Biochemist: The target is a bacterial Hpt domain-containing protein: MTEQNLPTEHHEHEAMIDWSILEMLRSLRKKDGPDPGTKLINIFISSSPALLNSMQAAIQAASPESLANAAHSMKSGSLNMGATGLGELCAKLEQIGRSGTMNEAEDLLAKINREYVAVVAAFEKKLTEN

The starting binder is a nanobody, numbered sequentially along its chain: QVQLVESGGGLVQAGGSLRLSCAASGFTFIRPYEYWYRQAPGKEREWVAAIVGPYKRAEYADSVKGRFTISRDNAKNTVYLQMNSLKPEDTAVYYCYVYEGDQYWGQGTQVTVSA

Backbone model:
């Protein structure tokens, strides 16, 4: 009768994205001119896994400084792409690295990974709407 | 106070080179996304290059790829655009652009490439 902790559920998690950032980049170009948004989305998708792996490794090694550095980089990459939910979660993990309280880090990284998956799905959908 | 200041523009013959600088101050970021845009007279602004600091990557518009190189000197908090093999079509005001909680633009630097 008590509901289990189901990782999928309960709703397709939608990424918290401020699309106006990518739309502004698109609007700042001449008609038929190059659009940096597609290239930047592809960089985010291909390059962010290394930062996520660095955060996980820093937690496993109990390395607060390495954790804060990787989280800071992911925060910056996320905010520059408008992934505001992901950026906020990374900001919290950055603070955890500065404080050295690693137990909360594992739970927060799980939330970061879930938000990252949602952000990738949203960005991939955006690419097909071209 | 947050500021972006471009410099290094000028008049150059086709085939020549210029190096633009974008000095940033008042920002709290370490490895931002930084962009170069340009706007020719009577035309819409267009994207030229981006440096993606968190991932140490750079991207270019196809029209400048292979001729332009974007780079960053973190100690000087300055982004550069090295422009080689310049063409008259590269004539424009060049702007740097950064997002950090809000959008920031420099005032621009003029590049004029004569035939």
């Amino acid at each position: 009768m008590t509901e289990q902790n189901l990782p999928t559920e309960h709703h397709e998690h939608e990424a918290m994205i401020d699309w106006s950032i990518l739309e502004m980049l698109r609007s700042l170009r001449k008609k038929d001119g190059p659009d940096p948004g597609t290239k930047l989305i592809n960089i985010f998708i291909s390059s962010s896994p290394a930062l996520l792996n660095s955060m996980q490794a820093a937690i496993q090694a109990a390395s607060p400084e390495s954790l804060a550095n990787a989280a800071h980089s992911m925060k910056s990459g996320s905010l520059n792409m408008g992934a505001t939910g992901l950026g906020e979660l990374c900001a919290k993990l950055e603070q955890i690295g500065r404080s050295g309280t690693m137990n909360e880090a594992e739970d927060l990284l799980a939330k970061i990974n879930r938000e990252y998956v949602a952000v990738v799905a949203a960005f991939e959908k955006k690419l097909t709407e071209n | 106070q947050v500021q972006l200041v471009e410099s290094g523009g000028g008049l150059v013959q086709a085939g020549g080179s210029l190096r633009l600088s974008c000095a940033a101050s008042g920002f709290t970021f370490i490895r931002p996304y930084e962009y170069w845009y340009r706007q020719a007279p009577g035309k819409e602004r267009e994207w030229v290059a981006a440096i993606v600091g968190p991932y140490k990557r750079a991207e270019y518009a196809d029209s400048v790829k292979g001729r332009f190189t974007i780079s960053r000197d973190n100690a000087k908090n300055t982004v550069y655009l090295q422009m080689n093999s310049l063409k008259p079509e590269d004539t424009a005001v060049y702007y740097c652009y950064v997002y950090e909680g809000d959008q920031y633009w420099g005032q621009g630097t003029q590049v004029t490439v004569s035939a």

Structural biologist: Every structure and change in binding discussed here is computed rather than measured.

Biochemist: Does the first step, V52K with Y55T, strengthen the binder's hold on the target?

Structural biologist: No, predicted binding gets far weaker. In the starting CDR2, V52 rests on target I43, while Y55 lies against I43, F44, S47 and L51 and hydrogen-bonds to S48. The variant has no reliable placement. A charge and a small polar side chain probably make a poor match for this largely greasy patch.

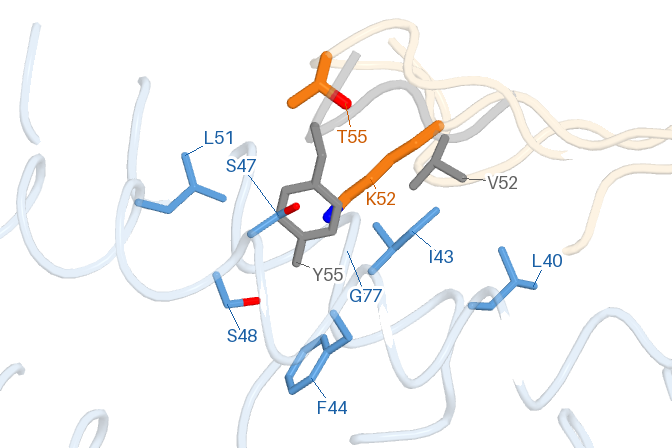
V52K and Y55T overlaid on the earlier pose near target I43, F44 and L51, with old side chains gray, new ones orange and target residues blue. Each close-up shows one of several predicted models, with close polar atoms joined by dashes; the text counts only contacts that most of the models share.

Biochemist: Does the Y33N and Y55G variant show enhanced affinity over the starting design?

Structural biologist: No, predicted affinity is greatly diminished. Binder Y33, in CDR1, covers target L40, N80 and M81. With both that ring and Y55's gone, no convincing complex emerges, though I can't divide the blame between them.

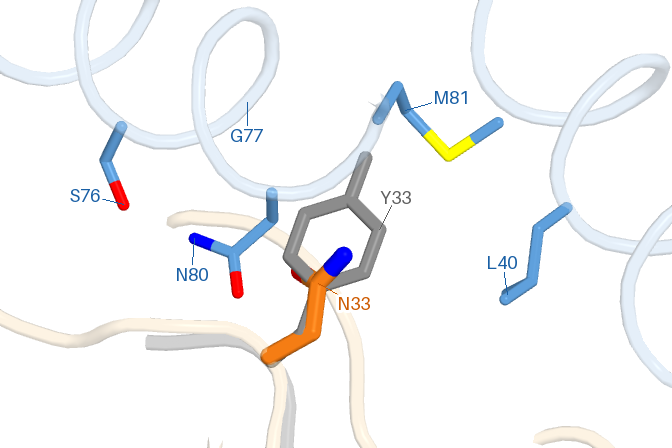
Y33N overlaid on the earlier pose beside target L40, N80 and M81.

Biochemist: Is P32K with Y97R harmful or helpful?

Structural biologist: Very harmful, the prediction suggests. P32 in CDR1 only grazes target S76 and N80, as Y97 in CDR3 does M24 and L25, yet the variant's placement becomes uncertain. Proline may support the loop's shape, and arginine may be unwelcome beside methionine and leucine.

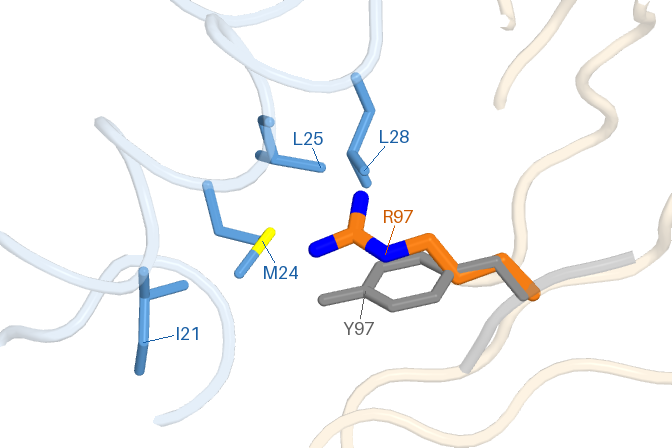
Y97R overlaid on the earlier pose near target M24 and L25.

Biochemist: Up, down, or flat: binding after R31S and R57K?

Structural biologist: Up, as modelled, and this becomes the current lead. In CDR1, serine gives up R31's hydrogen bonds to target S73 and S76 and finds no lasting partner. In CDR2, lysine keeps R57's contact with target I43 but drops its hydrogen bond to S47. These contacts don't explain the gain.

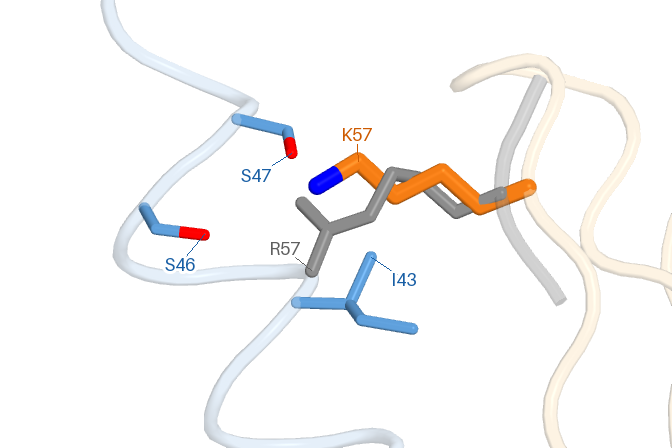
R57K beside target I43, S46 and S47.

Biochemist: Do Y33N and Y99V together strengthen the hold?

Structural biologist: Yes, they strengthen predicted binding, and both join the current lead. N33 trades the ring's broad coverage of target L40, G77, N80 and M81 for packing and a hydrogen bond at N80, whose amide is a natural partner for asparagine. In CDR3, V99 keeps the contact with target I21 and also reaches N80, as does binder S31's backbone. That focus on N80 may outweigh binder Y55's lost contacts with F44 and S48. It also hints that Y33N alone wasn't the trouble earlier.

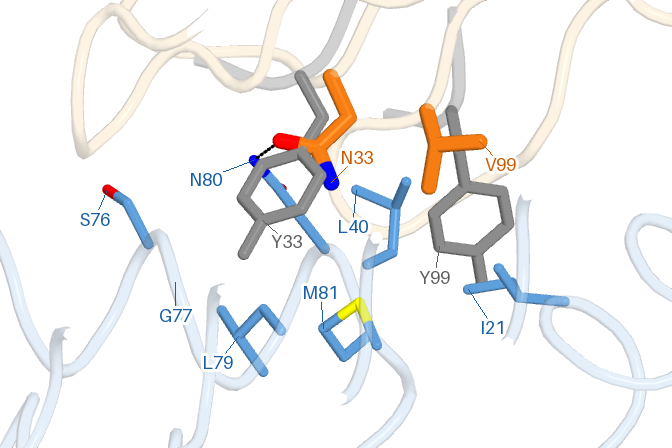
Y33N and Y99V among target I21, L40, N80 and M81.

Biochemist: Does N33D with Y55H enhance affinity over the current lead?

Structural biologist: No, expected affinity is diminished. Binder D33 still touches target N80 but loses the hydrogen bond, perhaps because aspartate lacks asparagine's donor group. H55 meets target L51 in place of I43 and S47. New hydrogen bonding from binder S31 to target S76 apparently doesn't compensate.

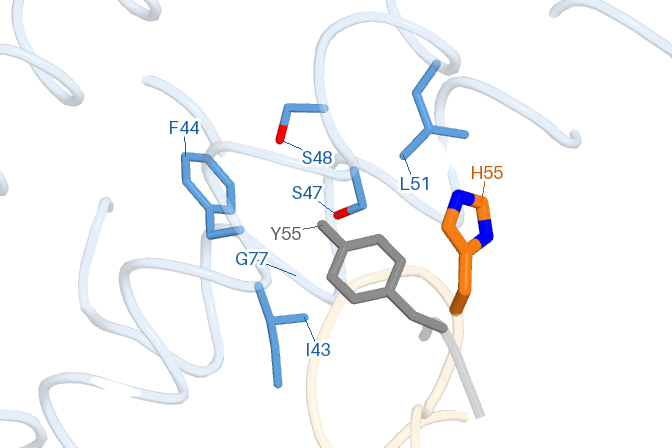
Y55H near target I43, S47 and L51.

Biochemist: Is pairing Y55F with Y97A harmful or helpful?

Structural biologist: Very harmful, by the prediction. Binder F55 actually spreads further, adding target F44, S48 and L51 to I43 and S47. But Y97 sits against target M24 and L25 in the current lead, and alanine falls short of them. Losing that hydrophobic cover is a plausible cost, though the missing hydroxyl at 55 could matter too.

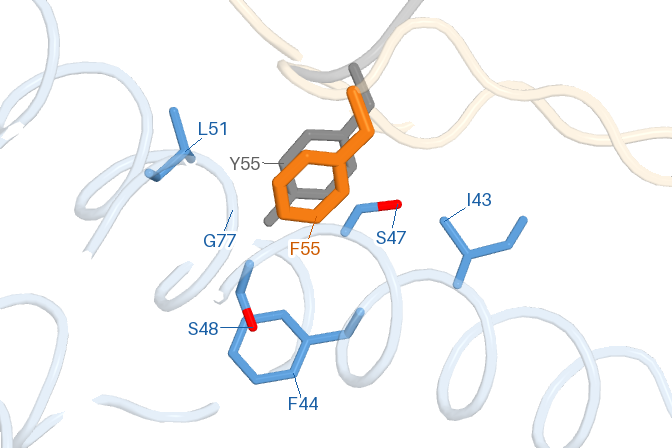
Y55F beside target I43, F44, S47, S48 and L51.

Biochemist: After I30D and E100D, is binding up, down, or flat?

Structural biologist: Up in the prediction, so the current lead takes both. In CDR1, I30 merely brushes target H72, whereas aspartate hydrogen-bonds to it, a sensible pairing for a polar histidine. In CDR3, D100 skims target N80 just as glutamate does. Binder Y55 also regains its hydrogen bond to S48, and G101's backbone forms one with N80, so some of the benefit may be indirect.

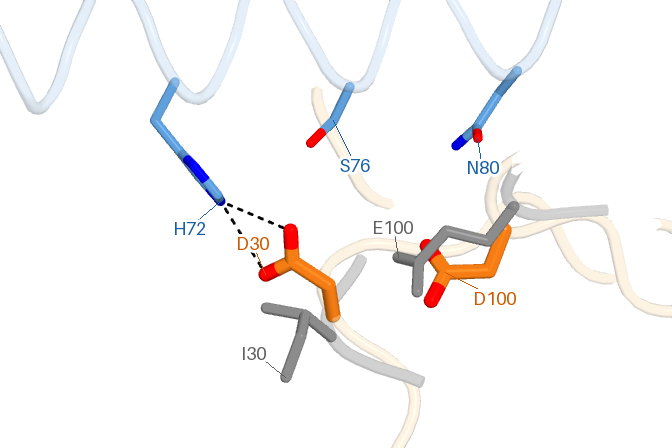
I30D and E100D with target H72, S76 and N80.

Biochemist: Does P32G with Y35F tighten the binder's grip?

Structural biologist: No, modelled binding gets weaker. Little changes locally in CDR1: G32 still grazes target N80, and F35 keeps tyrosine's contacts with L25 and L40. However, binder Y55 loses target S48, L51 and G77. A more flexible loop or the missing hydroxyl might alter how the binder sits.

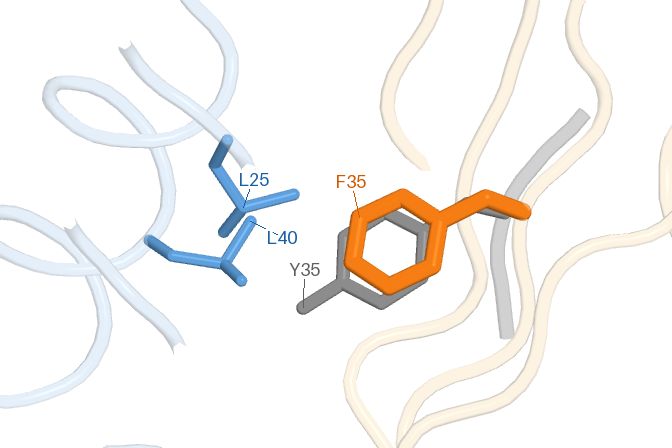
Y35F beside target L25 and L40.

Biochemist: Does the Y55A and E59K variant show enhanced affinity?

Structural biologist: No, computed affinity is sharply diminished, with no dependable bound arrangement. In CDR2, E59 lies against target K39 and I43 and forms a salt bridge with K39. Lysine would probably turn that attraction into repulsion, while alanine removes the ring spanning target I43, S47, L51 and G77.

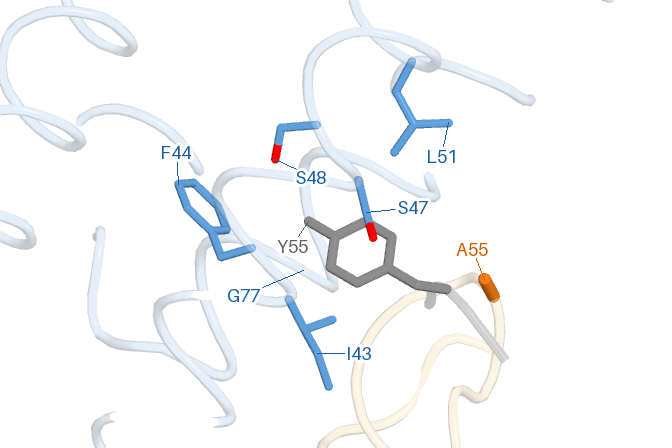
Y55A overlaid on the earlier pose near target I43, S47, L51 and G77.

Biochemist: Are P32F and P54E harmful or helpful?

Structural biologist: Very harmful, as modelled. Binder F32 reaches target S76 and L79, where proline only skims N80. In CDR2, E54 exchanges proline's seat on target S76 and G77 for a hydrogen bond to S73. Meanwhile binder W47 loses target P34, and the hydrogen bonds from S31 and Y55 disappear. The new contacts may come at the expense of the overall fit.

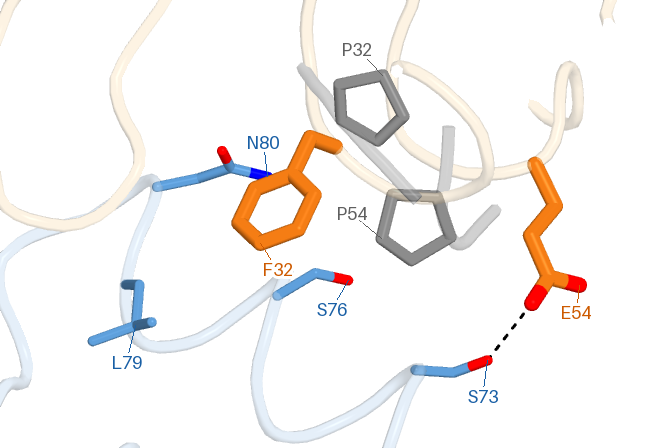
P32F and P54E near target S73, S76 and L79, with the old binder overlaid on the new pose.

Biochemist: Up, down, or flat with P54S and V99S?

Structural biologist: Predicted binding is far down. Binder S54 makes only glancing contact where proline nestles against target S76 and G77. S99 hydrogen-bonds to the backbone of target N80 but gives up valine's contact with I21, and binder G101's bond to N80 goes. Small polar groups seem poor replacements for this nonpolar packing.

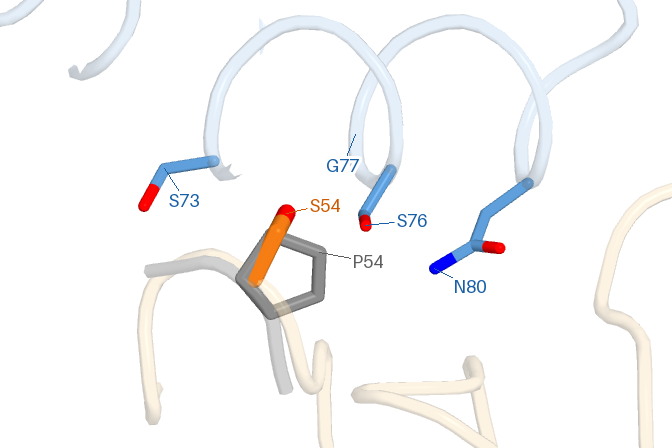
P54S near target S73, S76 and G77.

Biochemist: Does D30N with Y35R strengthen the hold?

Structural biologist: No, binding is expected to be much weaker, and the variant can't be placed with confidence. Asparagine could in principle preserve binder D30's hydrogen bond to target H72. I'm more suspicious of arginine, which brings a charge to where Y35 meets target L25 and L40, but this step doesn't separate them.

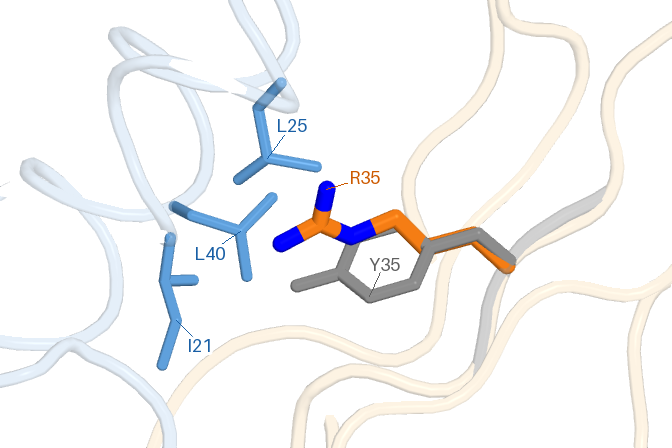
Y35R overlaid on the earlier pose beside target I21, L25 and L40.

Biochemist: Is affinity enhanced over the current lead with S31D and Y55G?

Structural biologist: No, it is predicted to be diminished. Binder D31 keeps serine's backbone hydrogen bond to target N80 and adds contact with S76. Glycine retains none of Y55's contacts, and binder P54 slips off target S76 and G77 while N33 loses its bond to N80. The missing ring is the likelier cause.

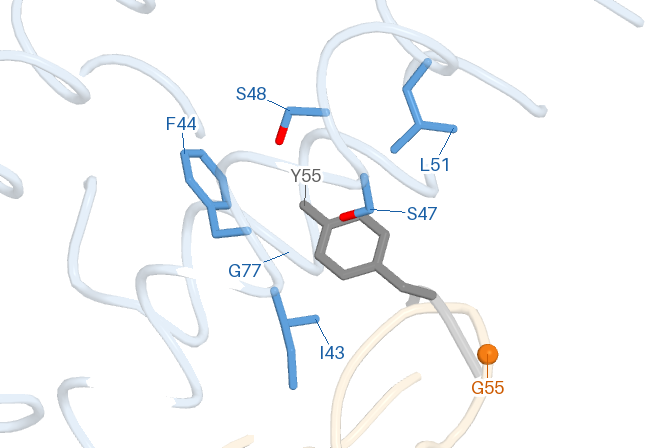
Y55G near target I43, S47, S48 and L51.

Biochemist: Harmful or helpful: E59R with Y97L?

Structural biologist: Very harmful, apparently, and no trustworthy complex is predicted. Arginine puts a positive charge where binder E59 pairs with target K39. Leucine remains hydrophobic, but may not cover target M24 and L25 as Y97's ring does.

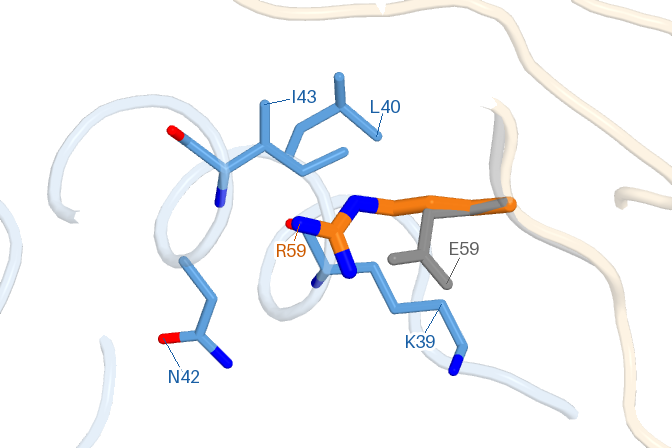
E59R overlaid on the earlier pose near target K39 and I43.

Biochemist: Does binding go up, down, or stay flat after V52M and E59R?

Structural biologist: Far down in the prediction, again without a settled placement. Methionine may be too long for binder V52's spot against target L40 and I43. Every variant with a positive residue at binder position 59 fares badly, consistent with repulsion from target K39, although each carries another substitution.

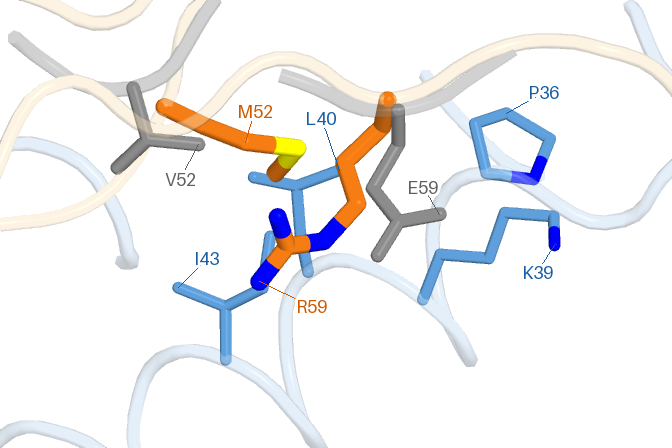
V52M and E59R overlaid on the earlier pose near target K39, L40 and I43.

Biochemist: Do N33M and P54G strengthen how the binder holds on?

Structural biologist: No, computed binding gets far weaker. Binder M33 covers target L40, N80 and M81, much like the original tyrosine, but lacks N33's hydrogen bond to N80. G54 hardly reaches the helix where proline rests on target S76 and G77. The lost bond and a looser CDR2 could both contribute.

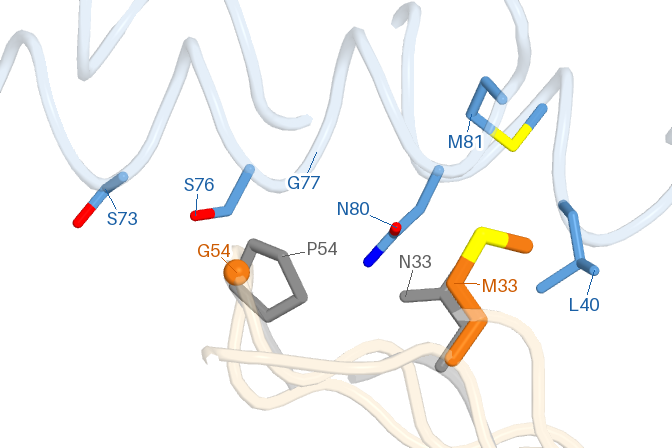
N33M and P54G with target L40, S76, G77, N80 and M81.

Biochemist: Which design comes out best overall?

Structural biologist: The one carrying I30D, R31S, Y33N, R57K, Y99V and E100D. It is predicted to bind far better than the start, with a confidently modelled interface. Its sequence is: QVQLVESGGGLVQAGGSLRLSCAASGFTFDSPNEYWYRQAPGKEREWVAAIVGPYKKAEYADSVKGRFTISRDNAKNTVYLQMNSLKPEDTAVYYCYVVDGDQYWGQGTQVTVSA

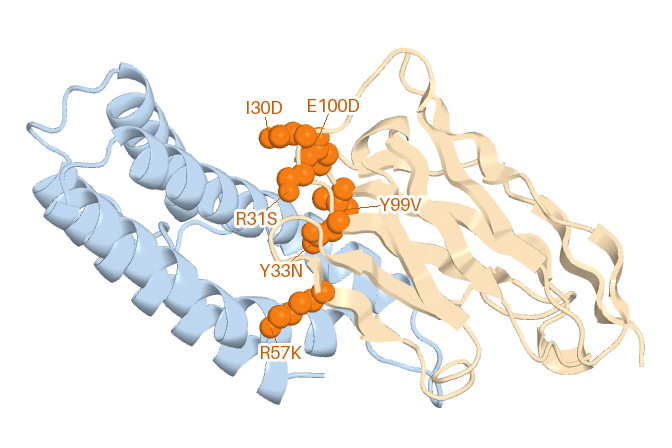
The whole final complex, with the target pale blue, the binder pale orange and side chains that differ from the start as orange spheres.

Biochemist: So what does this target want from a binder?

Structural biologist: The predictions favor compact polar residues in CDR1: D30 facing target H72, and S31 and N33 at target N80, joined there by the backbone of CDR3's G101. Elsewhere they favor nonpolar or aromatic packing, with binder Y35 on target L25 and L40, V52 on L40 and I43, P54 on S76 and G77, Y97 on M24 and L25, and V99 on I21. Binder Y55 offers both a ring for target I43 and L51 and a hydrogen bond to S48, while acidic E59 complements target K39. Framework residues, including Y37, W47 and W105, add packing that these steps leave untested.

The predictions disfavor positive charge at binder position 59 or against the hydrophobic patches, replacing the tyrosines at 35, 55 and 97, and giving up the prolines at 32 and 54. Because the substitutions come in pairs, each preference is an inference, and an added contact doesn't by itself mean better predicted binding.